Biochemist: How does a binder grip a surface where exposed hydrophobic side chains lie among flexible, charged lysines? That is the problem at this site on a NUDIX domain-containing protein from Ruegeria.

The target sequence is: MSKTRRAADTTGKLYAQAAALPLRLSNASKVEVLMVTSRDTGRWVPPKGWTNKRKSPWSSAKIEAWEEAGAIGAISKTPLGTYDYNKILNDGTAITCRVTLYPMVVQKLSKKWKEKHERTRCWFSPEQAARRVCEPELGAMISSIDARPDWLRKMLKKYPSV

The starting minibinder, 87 residues long, is: MSLVERLDLDDEDFLEELEKAMFYWNTIVDDLELDLPLPKTVDEFVEYMSKPENREIFLELFREYFDDDEEEYEHIKKVLKRVGEAQ

The predicted pose of the binder on its target:
């Protein structure tokens, strides 16, 4: 169900980003979601960044998971969906970003990574993560992970952690 | 195991740098669908990168794929140089 796209409709331009939703099964076989704090606002977000023609969007998301959260693993080429958010640029201009969200099975968390000293990373249950994000569509996609444990278990079996 | 042992992979910092380099190689090769190996272990990666032509291919691919990341390029170059010096 889509809402009115007021910010995007005035300019007609949406700026594309890709995000990873980094996932694991805990020792109790429960799904957990890795989130990071935004450098701008301190809010909990999935790792995300701009797309370009040189990289697939899921590869962009995979790279951002490593750079922002130190997470390495197997990313799905099939997204969970998209969500929009408003970003304030350095010159004060507001743009609308459309983020395509790709689930990723985490196989390793690095001890050293590019943005370690700029962001906090934390594992949450899907319910906890969904409550912490500001975008309703993102919250809904995160909540849907609890309803899909078979898909996640198939990915985890394909890419076991070392 | 001799090449990997000569590289002194007990150095945890260097091992992490090799894992980072392998991550970039595998990401580029997989995303661009290149007919090149996808090493599954650091040992396999180091063996492949022991040949200078493969290091040159990696640096070229890295530059094209990450065209504005000079700091990371120089870092990868240093890691690959150290792999070559163990020959």
């Amino acid at each position: 169900m889509s809402k009115t796209r007021r910010a995007a409709d005035t300019t007609g331009k949406l700026y594309a980003q890709a995000a990873a939703l980094p996932l694991r099964l805990s020792n109790a076989s429960k799904v957990e979601v890795l989130m990071v704090t935004s450098r701008d606002t301190g809010r909990w977000v999935p790792p995300k960044g701009w797309t370009n023609k040189r990289k697939s969007p899921w590869s962009s998301a995979k790279i951002e998971a490593w750079e922002e959260a130190g997470a390495i693993g197997a990313i799905s080429k099939t997204p969970l969906g998209t969500y929009d958010y408003n970003k304030i640029l350095n010159d004060g201009t507001a743009i609308t970003c459309r983020v395509t969200l790709y689930p990723m099975v985490v196989q390793k968390l690095s001890k050293k990574w590019k943005e370690k000293h700029e962001r906090t990373r934390c594992w949450f249950s899907p319910e906890q993560a969904a409550r912490r994000v500001c975008e309703p569509e993102l919250g809904a996609m995160i909540s849907s992970i609890d309803a899909r444990p078979d898909w996640l278990r198939k990915m985890l079996k394909k890419y076991p952690s070392v | 195991m001799s090449l990997v042992e000569r590289l002194d992979l007990d150095d945890e910092d260097f091992l992490e740098e090799l894992e980072k380099a392998m991550f970039y190689w595998n990401t580029i090769v997989d995303d661009l669908e290149l007919d090149l190996p996808l090493p599954k272990t650091v040992d396999e990666f180091v063996e492949y990168m022991s040949k200078p032509e493969n290091r040159e291919i990696f640096l070229e691919l890295f530059r094209e794929y990450f065209d504005d990341d000079e700091e990371e390029y120089e870092h990868i170059k240093k890691v690959l140089k150290r792999v070559g010096e163990a020959q």

Structural biologist: All structures and outcomes here are computational predictions, not experimental measurements. Each mutant is built on and compared with the reference, the best design so far.

Biochemist: Take Glu19→Val with Phe23→Leu, in binder helix 2. Glu19 forms a salt bridge with target Lys108, and Phe23 rests against target Lys62 and Trp66. What happens?

Structural biologist: The mutant underperforms badly in silico and has no reliable binding pose. Losing a charge pair and shrinking an aromatic contact could both contribute.

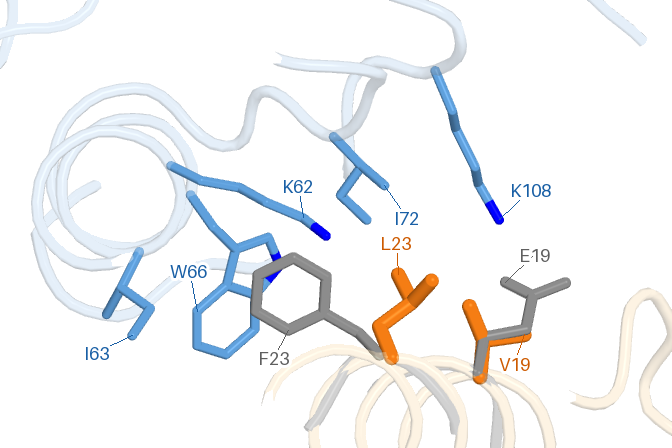
Glu19→Val and Phe23→Leu are overlaid on the earlier pose near target Lys62, Trp66 and Lys108, with old side chains gray, new ones orange and target residues blue. These views use one predicted model apiece and draw its polar contacts as dashes; some don't hold up in repeat predictions, and the text doesn't count them.

Biochemist: What about Lys20→Val, where the helix 2 lysine lies against target Trp66?

Structural biologist: It outperforms the start by a wide margin and becomes the reference. Valine keeps the Trp66 contact, while binder Glu16 and Glu19 gain packing against target Lys108. A compact hydrophobic group probably suits the indole better than a long, charged one.

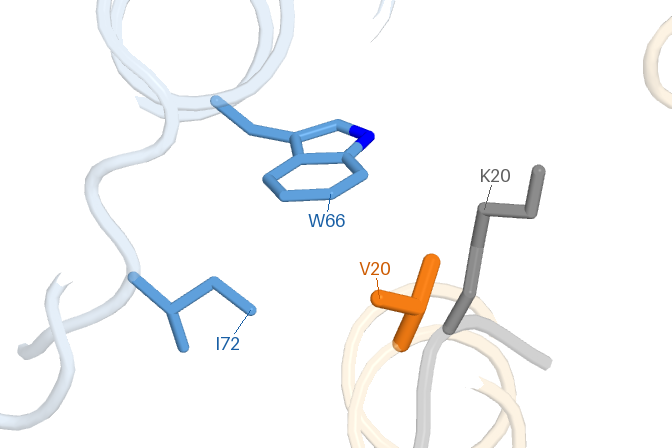
Lys20→Val is shown with target Trp66 and Ile72.

Biochemist: And Phe66→Gln with Glu72→Gln? The loop phenylalanine touches target Lys55 and Ile63, while Glu72, in helix 5, has no steady target partner.

Structural biologist: This pair outperforms the reference and is carried forward. Gln66 hydrogen-bonds to target Lys55 and Glu67 while touching Ile63, and Gln72 meets target Trp66. Binder Tyr24 switches its hydrogen bond from target Trp66 to Glu67 and gains contact with Ile63. This polar network may explain the gain, though neither mutation is isolated.

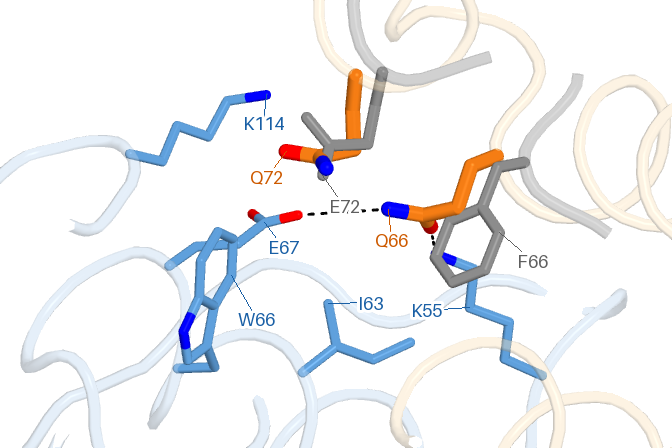
Phe66→Gln and Glu72→Gln appear with target Lys55, Ile63, Trp66 and Glu67.

Biochemist: Glu16, in helix 2, contacts target Ser110 and Lys111 and hydrogen-bonds to the backbone of Lys111 and Lys112. The binder's loop Asp67 pairs with target Arg54. How do Glu16→Asp and Asp67→Pro fare?

Structural biologist: They come out about level, so the reference stays. The shorter Asp16 loses steady contact, and Pro67 rests against Arg54. The contacts don't explain why losing those polar bonds costs so little.

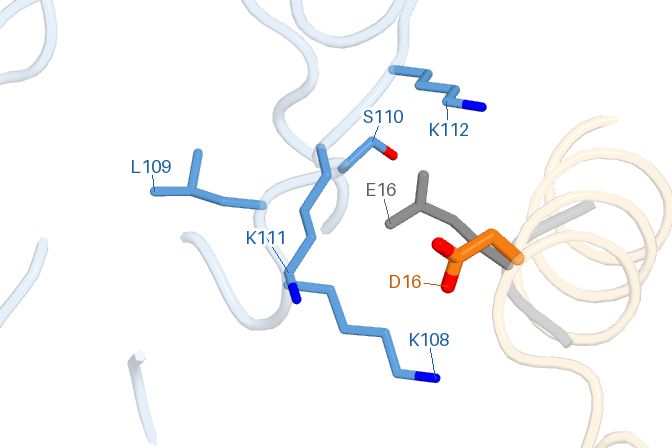
Glu16→Asp is shown beside target Ser110, Lys111 and Lys112.

Biochemist: Consider Asp30→Lys with Asp31→Gln in helix 2. Asp30 grazes target Lys77, while Asp31 hydrogen-bonds to target Ser56 and Ser59, including the Ser56 backbone.

Structural biologist: The mutant greatly underperforms, and its placement is uncertain. A short carboxylate probably fits those serines better than glutamine, and the added lysine may be repelled by this basic surface.

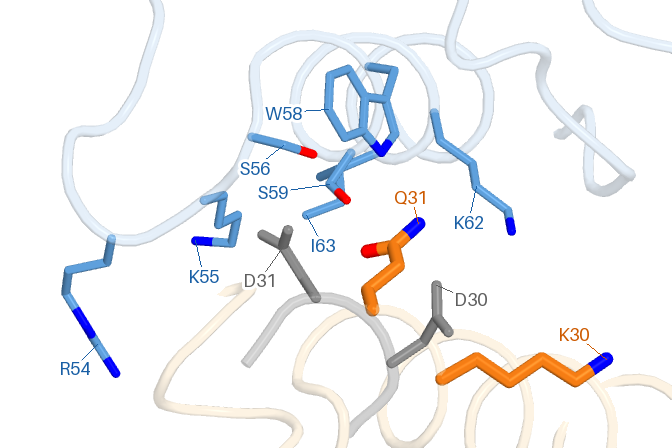
Asp30→Lys and Asp31→Gln appear with target Ser56, Ser59 and Lys62.

Biochemist: What of Asp67→Trp with Asp69→Phe in the loop? Asp67 pairs with target Arg54, and Asp69 with target Lys114, though it also lies near the target's negative Glu67.

Structural biologist: In silico, this underperforms severely. Trp67 lies against Arg54, but Phe69 only skims its neighbours, and binder Glu16 loses contact with target Lys111. The rings apparently cannot repay the lost salt bridges.

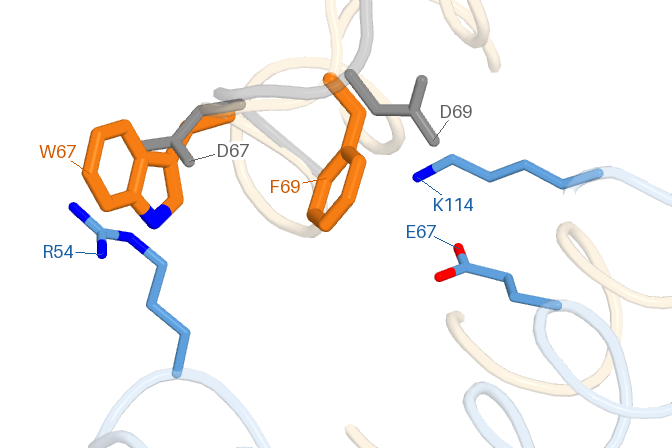
Asp67→Trp and Asp69→Phe are shown with target Arg54, Glu67 and Lys114.

Biochemist: And Leu32→Tyr with Gln66→Trp? Leu32, in helix 2, brushes target Arg54, and Gln66 links target Lys55 and Glu67.

Structural biologist: The reference far outperforms this mutant. Tyr32 remains peripheral, while the new tryptophan touches target Ile63 without glutamine's hydrogen bonds. Binder Tyr24 also loses its Ile63 contact. Disruption of the polar network is a plausible cause.

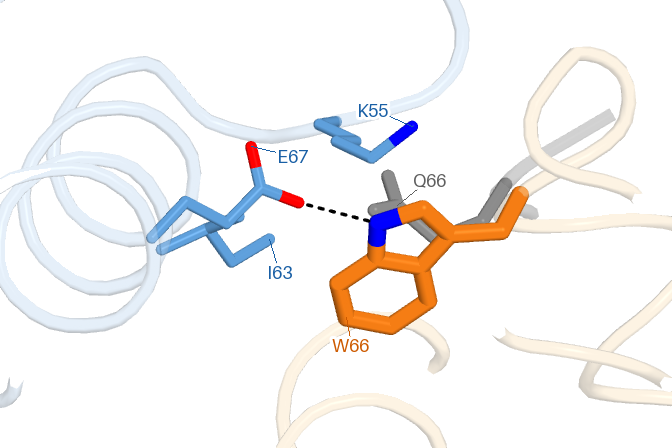
Gln66→Trp appears with target Lys55, Ile63 and Glu67.

Biochemist: Binder Val20 sits against target Trp66. What does Val20→Phe do?

Structural biologist: It underperforms heavily. Phe20 still meets Trp66, but binder Glu16 loses packing against target Ser110 and Lys111, along with its bond to the Lys111 backbone. The extra bulk may push that part of the helix away.

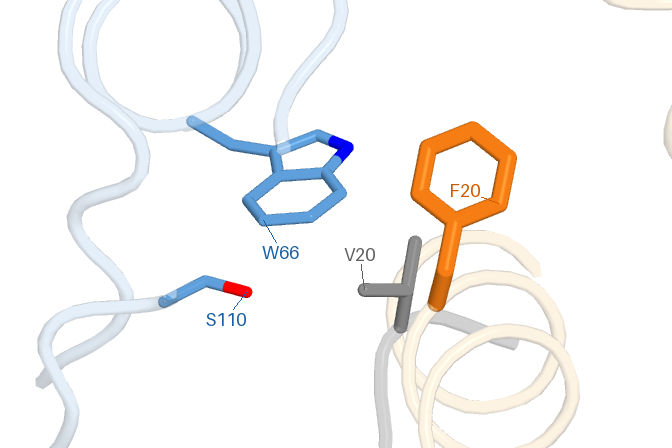
Val20→Phe is shown with target Trp66 and Ser110.

Biochemist: How about Glu64→Asp with Asp67→Pro? Glu64, in helix 4, hydrogen-bonds through its backbone to target Arg54, the salt-bridge partner of Asp67.

Structural biologist: Performance is essentially unchanged, and neither mutation is kept. Asp64 hardly reaches Arg54, Pro67 packs against it, and binder Gln66 gains packing against target Lys55. The new packing may offset the lost polar contacts.

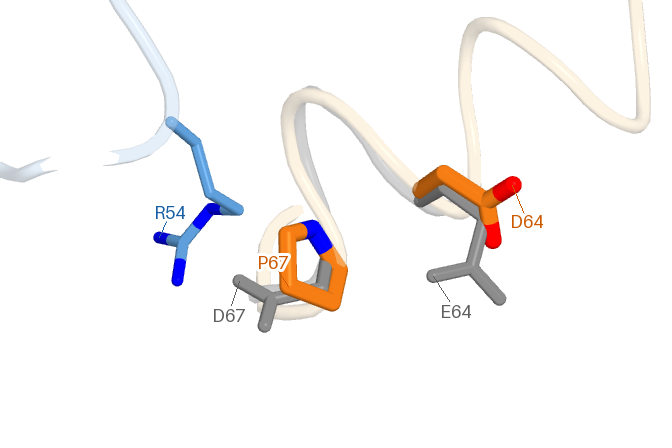
Glu64→Asp and Asp67→Pro appear beside target Arg54.

Biochemist: Binder Phe23 now nestles among target Lys62, Ile63, Trp66 and Ile72. What about Phe23→Trp?

Structural biologist: That underperforms in silico. Tryptophan touches the same residues, but binder Asp31 loses packing against target Ser56. Perhaps the larger ring shifts how the helix sits.

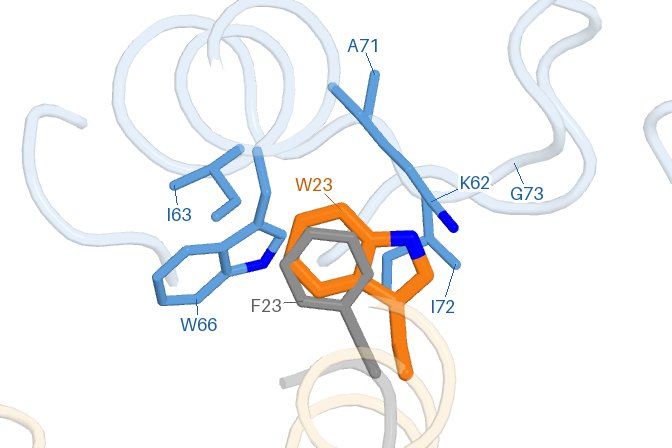
Phe23→Trp is shown among target Lys62, Ile63, Trp66 and Ile72.

Biochemist: Take Thr27→Gln with Tyr65→Asp. Thr27, in helix 2, hydrogen-bonds to target Lys62 and touches Ile63. Tyr65, in helix 4, covers target Lys55 and Ile63.

Structural biologist: Together they underperform sharply, leaving no trustworthy model of the complex. Both alter side chains around target Ile63, so either could be responsible.

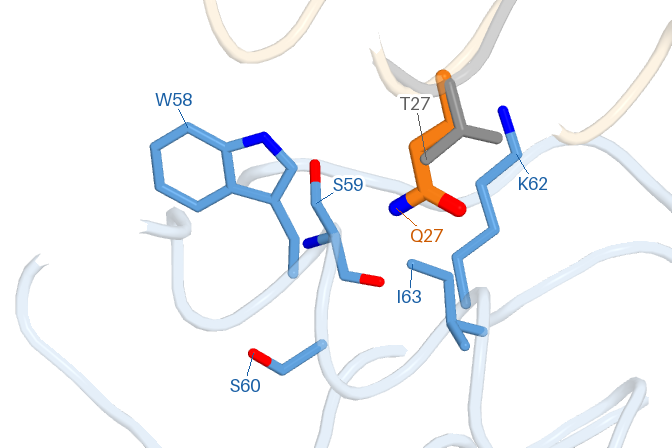
Thr27→Gln is overlaid on the earlier pose near target Ser59, Lys62 and Ile63.

Biochemist: And Glu64→Gln, at the residue whose backbone bonds to target Arg54?

Structural biologist: It roughly matches the reference, which stays. The hydrogen bond persists, as one might expect of a backbone contact that needs no side-chain charge.

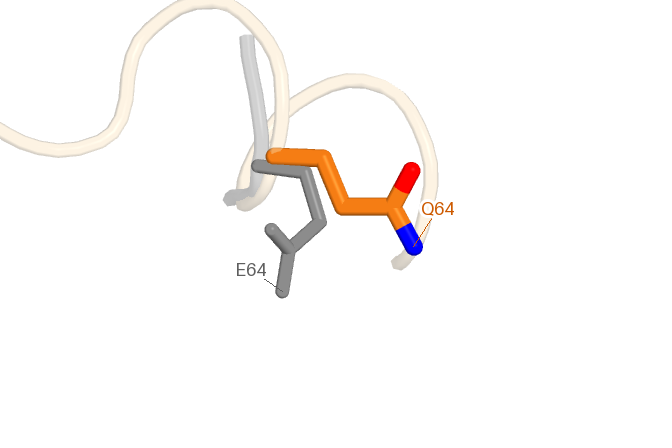
Glu64→Gln is shown with no target residue close enough to draw.

Biochemist: What does Tyr65→Asp do alone, replacing the ring over target Lys55 and Ile63?

Structural biologist: It underperforms by a large margin. Asp65 gains a salt bridge to Lys55 but leaves Ile63, and binder Gln66 loses its hydrogen bonds to target Lys55 and Glu67. The ring likely both covers hydrophobic surface and positions its neighbour.

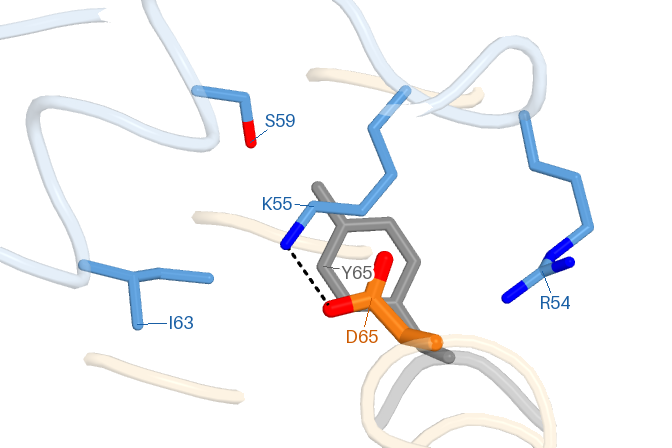
Tyr65→Asp appears with target Lys55, Ser59 and Ile63.

Biochemist: What about Glu16→Arg, where glutamate bonds to the backbone of target Lys111 and Lys112?

Structural biologist: The mutant underperforms drastically, with no dependable pose. Since aspartate is tolerated in an earlier pair despite losing contact, positive charge or bulk beside this lysine-rich loop seems the likelier problem.

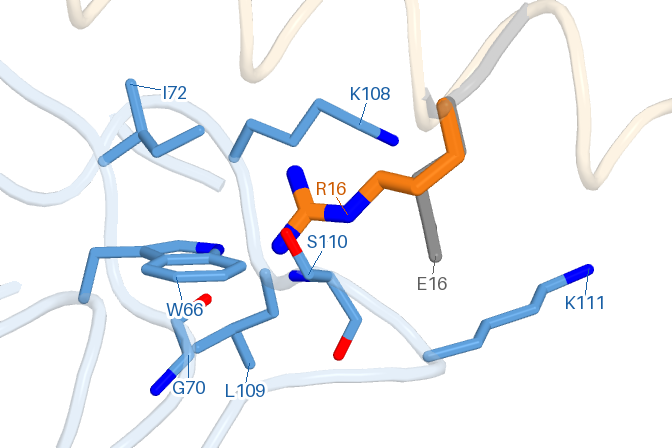
Glu16→Arg is overlaid on the earlier pose near target Lys108, Ser110 and Lys111.

Biochemist: And Gln66→Val with Gln72→Glu? Gln66 bonds to target Lys55 and Glu67 and touches Ile63, while Gln72 rests on target Trp66.

Structural biologist: This combination underperforms. Val66 makes no lasting contact, Glu72 only grazes Trp66, and binder Tyr24 leaves target Ile63. That again suggests value in the glutamine network, without separating the two positions.

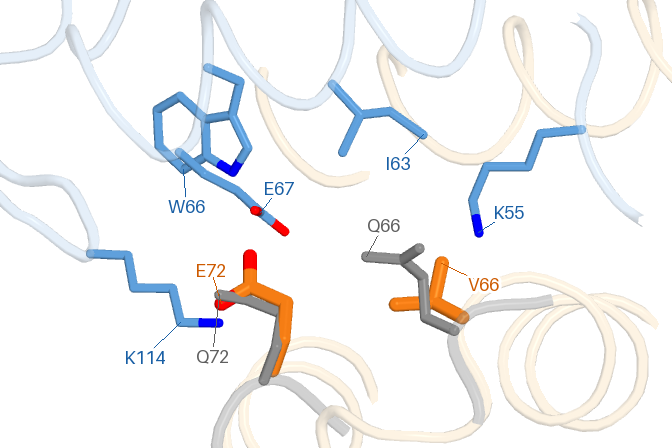
Gln66→Val and Gln72→Glu are shown with target Lys55, Ile63, Trp66 and Glu67.

Biochemist: How do Val20→Met and Tyr65→Phe fare, with the valine on target Trp66 and the tyrosine on target Lys55 and Ile63?

Structural biologist: They underperform in silico. Both retain those partners, and Phe65 adds a backbone hydrogen bond to Lys55, so the contacts offer no clear explanation.

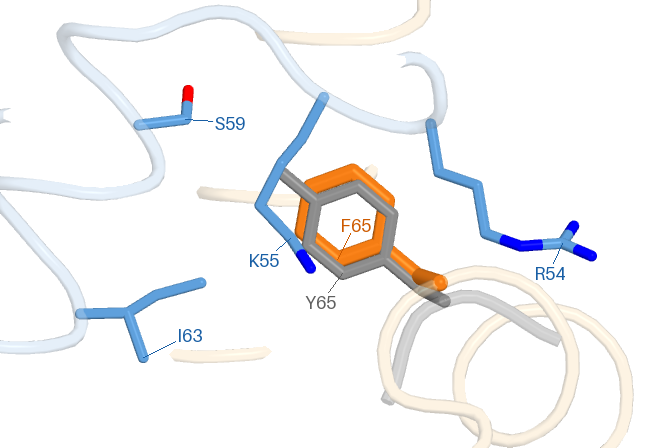
Tyr65→Phe appears with target Lys55, Ser59 and Ile63.

Biochemist: Consider Asp8→Gly with Asp67→Pro, both in loops. Asp8 has no steady target contact, and Asp67 pairs with target Arg54.

Structural biologist: This mutant outperforms the reference and replaces it. Gly8 still has no steady partner, Pro67 lies against Arg54, and binder Gln66 adds packing against target Lys55. Proline may stiffen the loop, but its other pairings give no net gain, so the contacts don't settle which mutation helps.

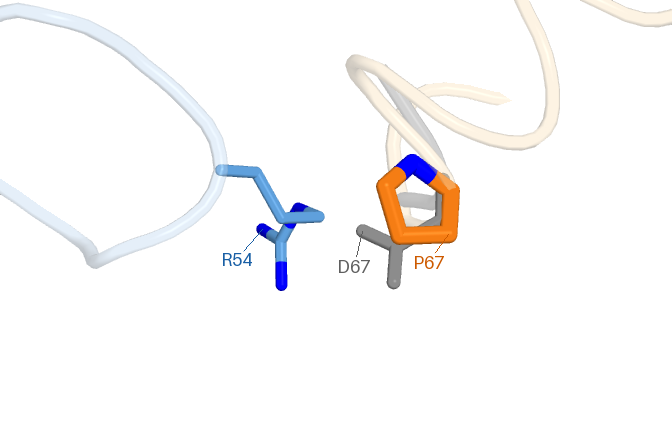
Asp67→Pro is shown beside target Arg54.

Biochemist: Which design is best overall?

Structural biologist: That one, which far outperforms the start in silico and has a confidently predicted interface. It carries Asp8→Gly, Lys20→Val, Phe66→Gln, Asp67→Pro and Glu72→Gln.

Its sequence is: MSLVERLGLDDEDFLEELEVAMFYWNTIVDDLELDLPLPKTVDEFVEYMSKPENREIFLELFREYQPDDEEQYEHIKKVLKRVGEAQ

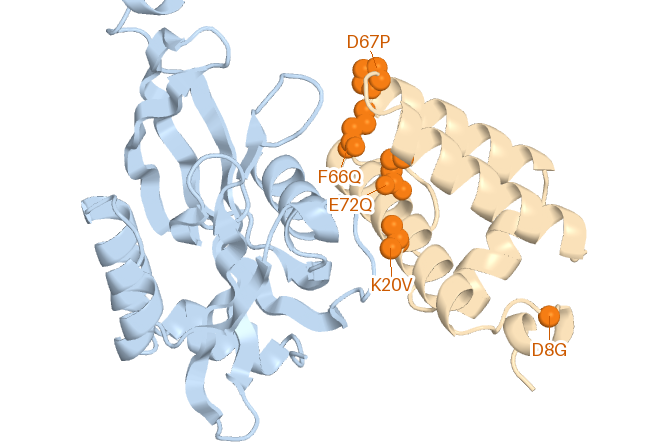
The final complex shows the target in pale blue and the binder in pale orange, with side chains that differ from the start as orange spheres.

Biochemist: So what does this target want from a binder?

Structural biologist: The predictions favor closely fitted hydrophobic cover over target Ile63, Trp66 and Ile72: compact valine at binder position 20, phenylalanine at 23, and tyrosines at 24 and 65. Around this, the model has binder Thr27 bonding to target Lys62, Asp31 to the target serines, and Gln66 to target Lys55 and Glu67, although those positions change only in paired mutants.

Acidic binder residues at 12, 13, 16, 19 and 69 meet the target's lysine-rich stretch, while position 64 tolerates conservative changes and 67 accepts proline. The predictions disfavor larger rings at 20 or 23, arginine at 16, aspartate at 65, and combinations that trade the polar contacts at 66 or 69 for hydrophobic side chains.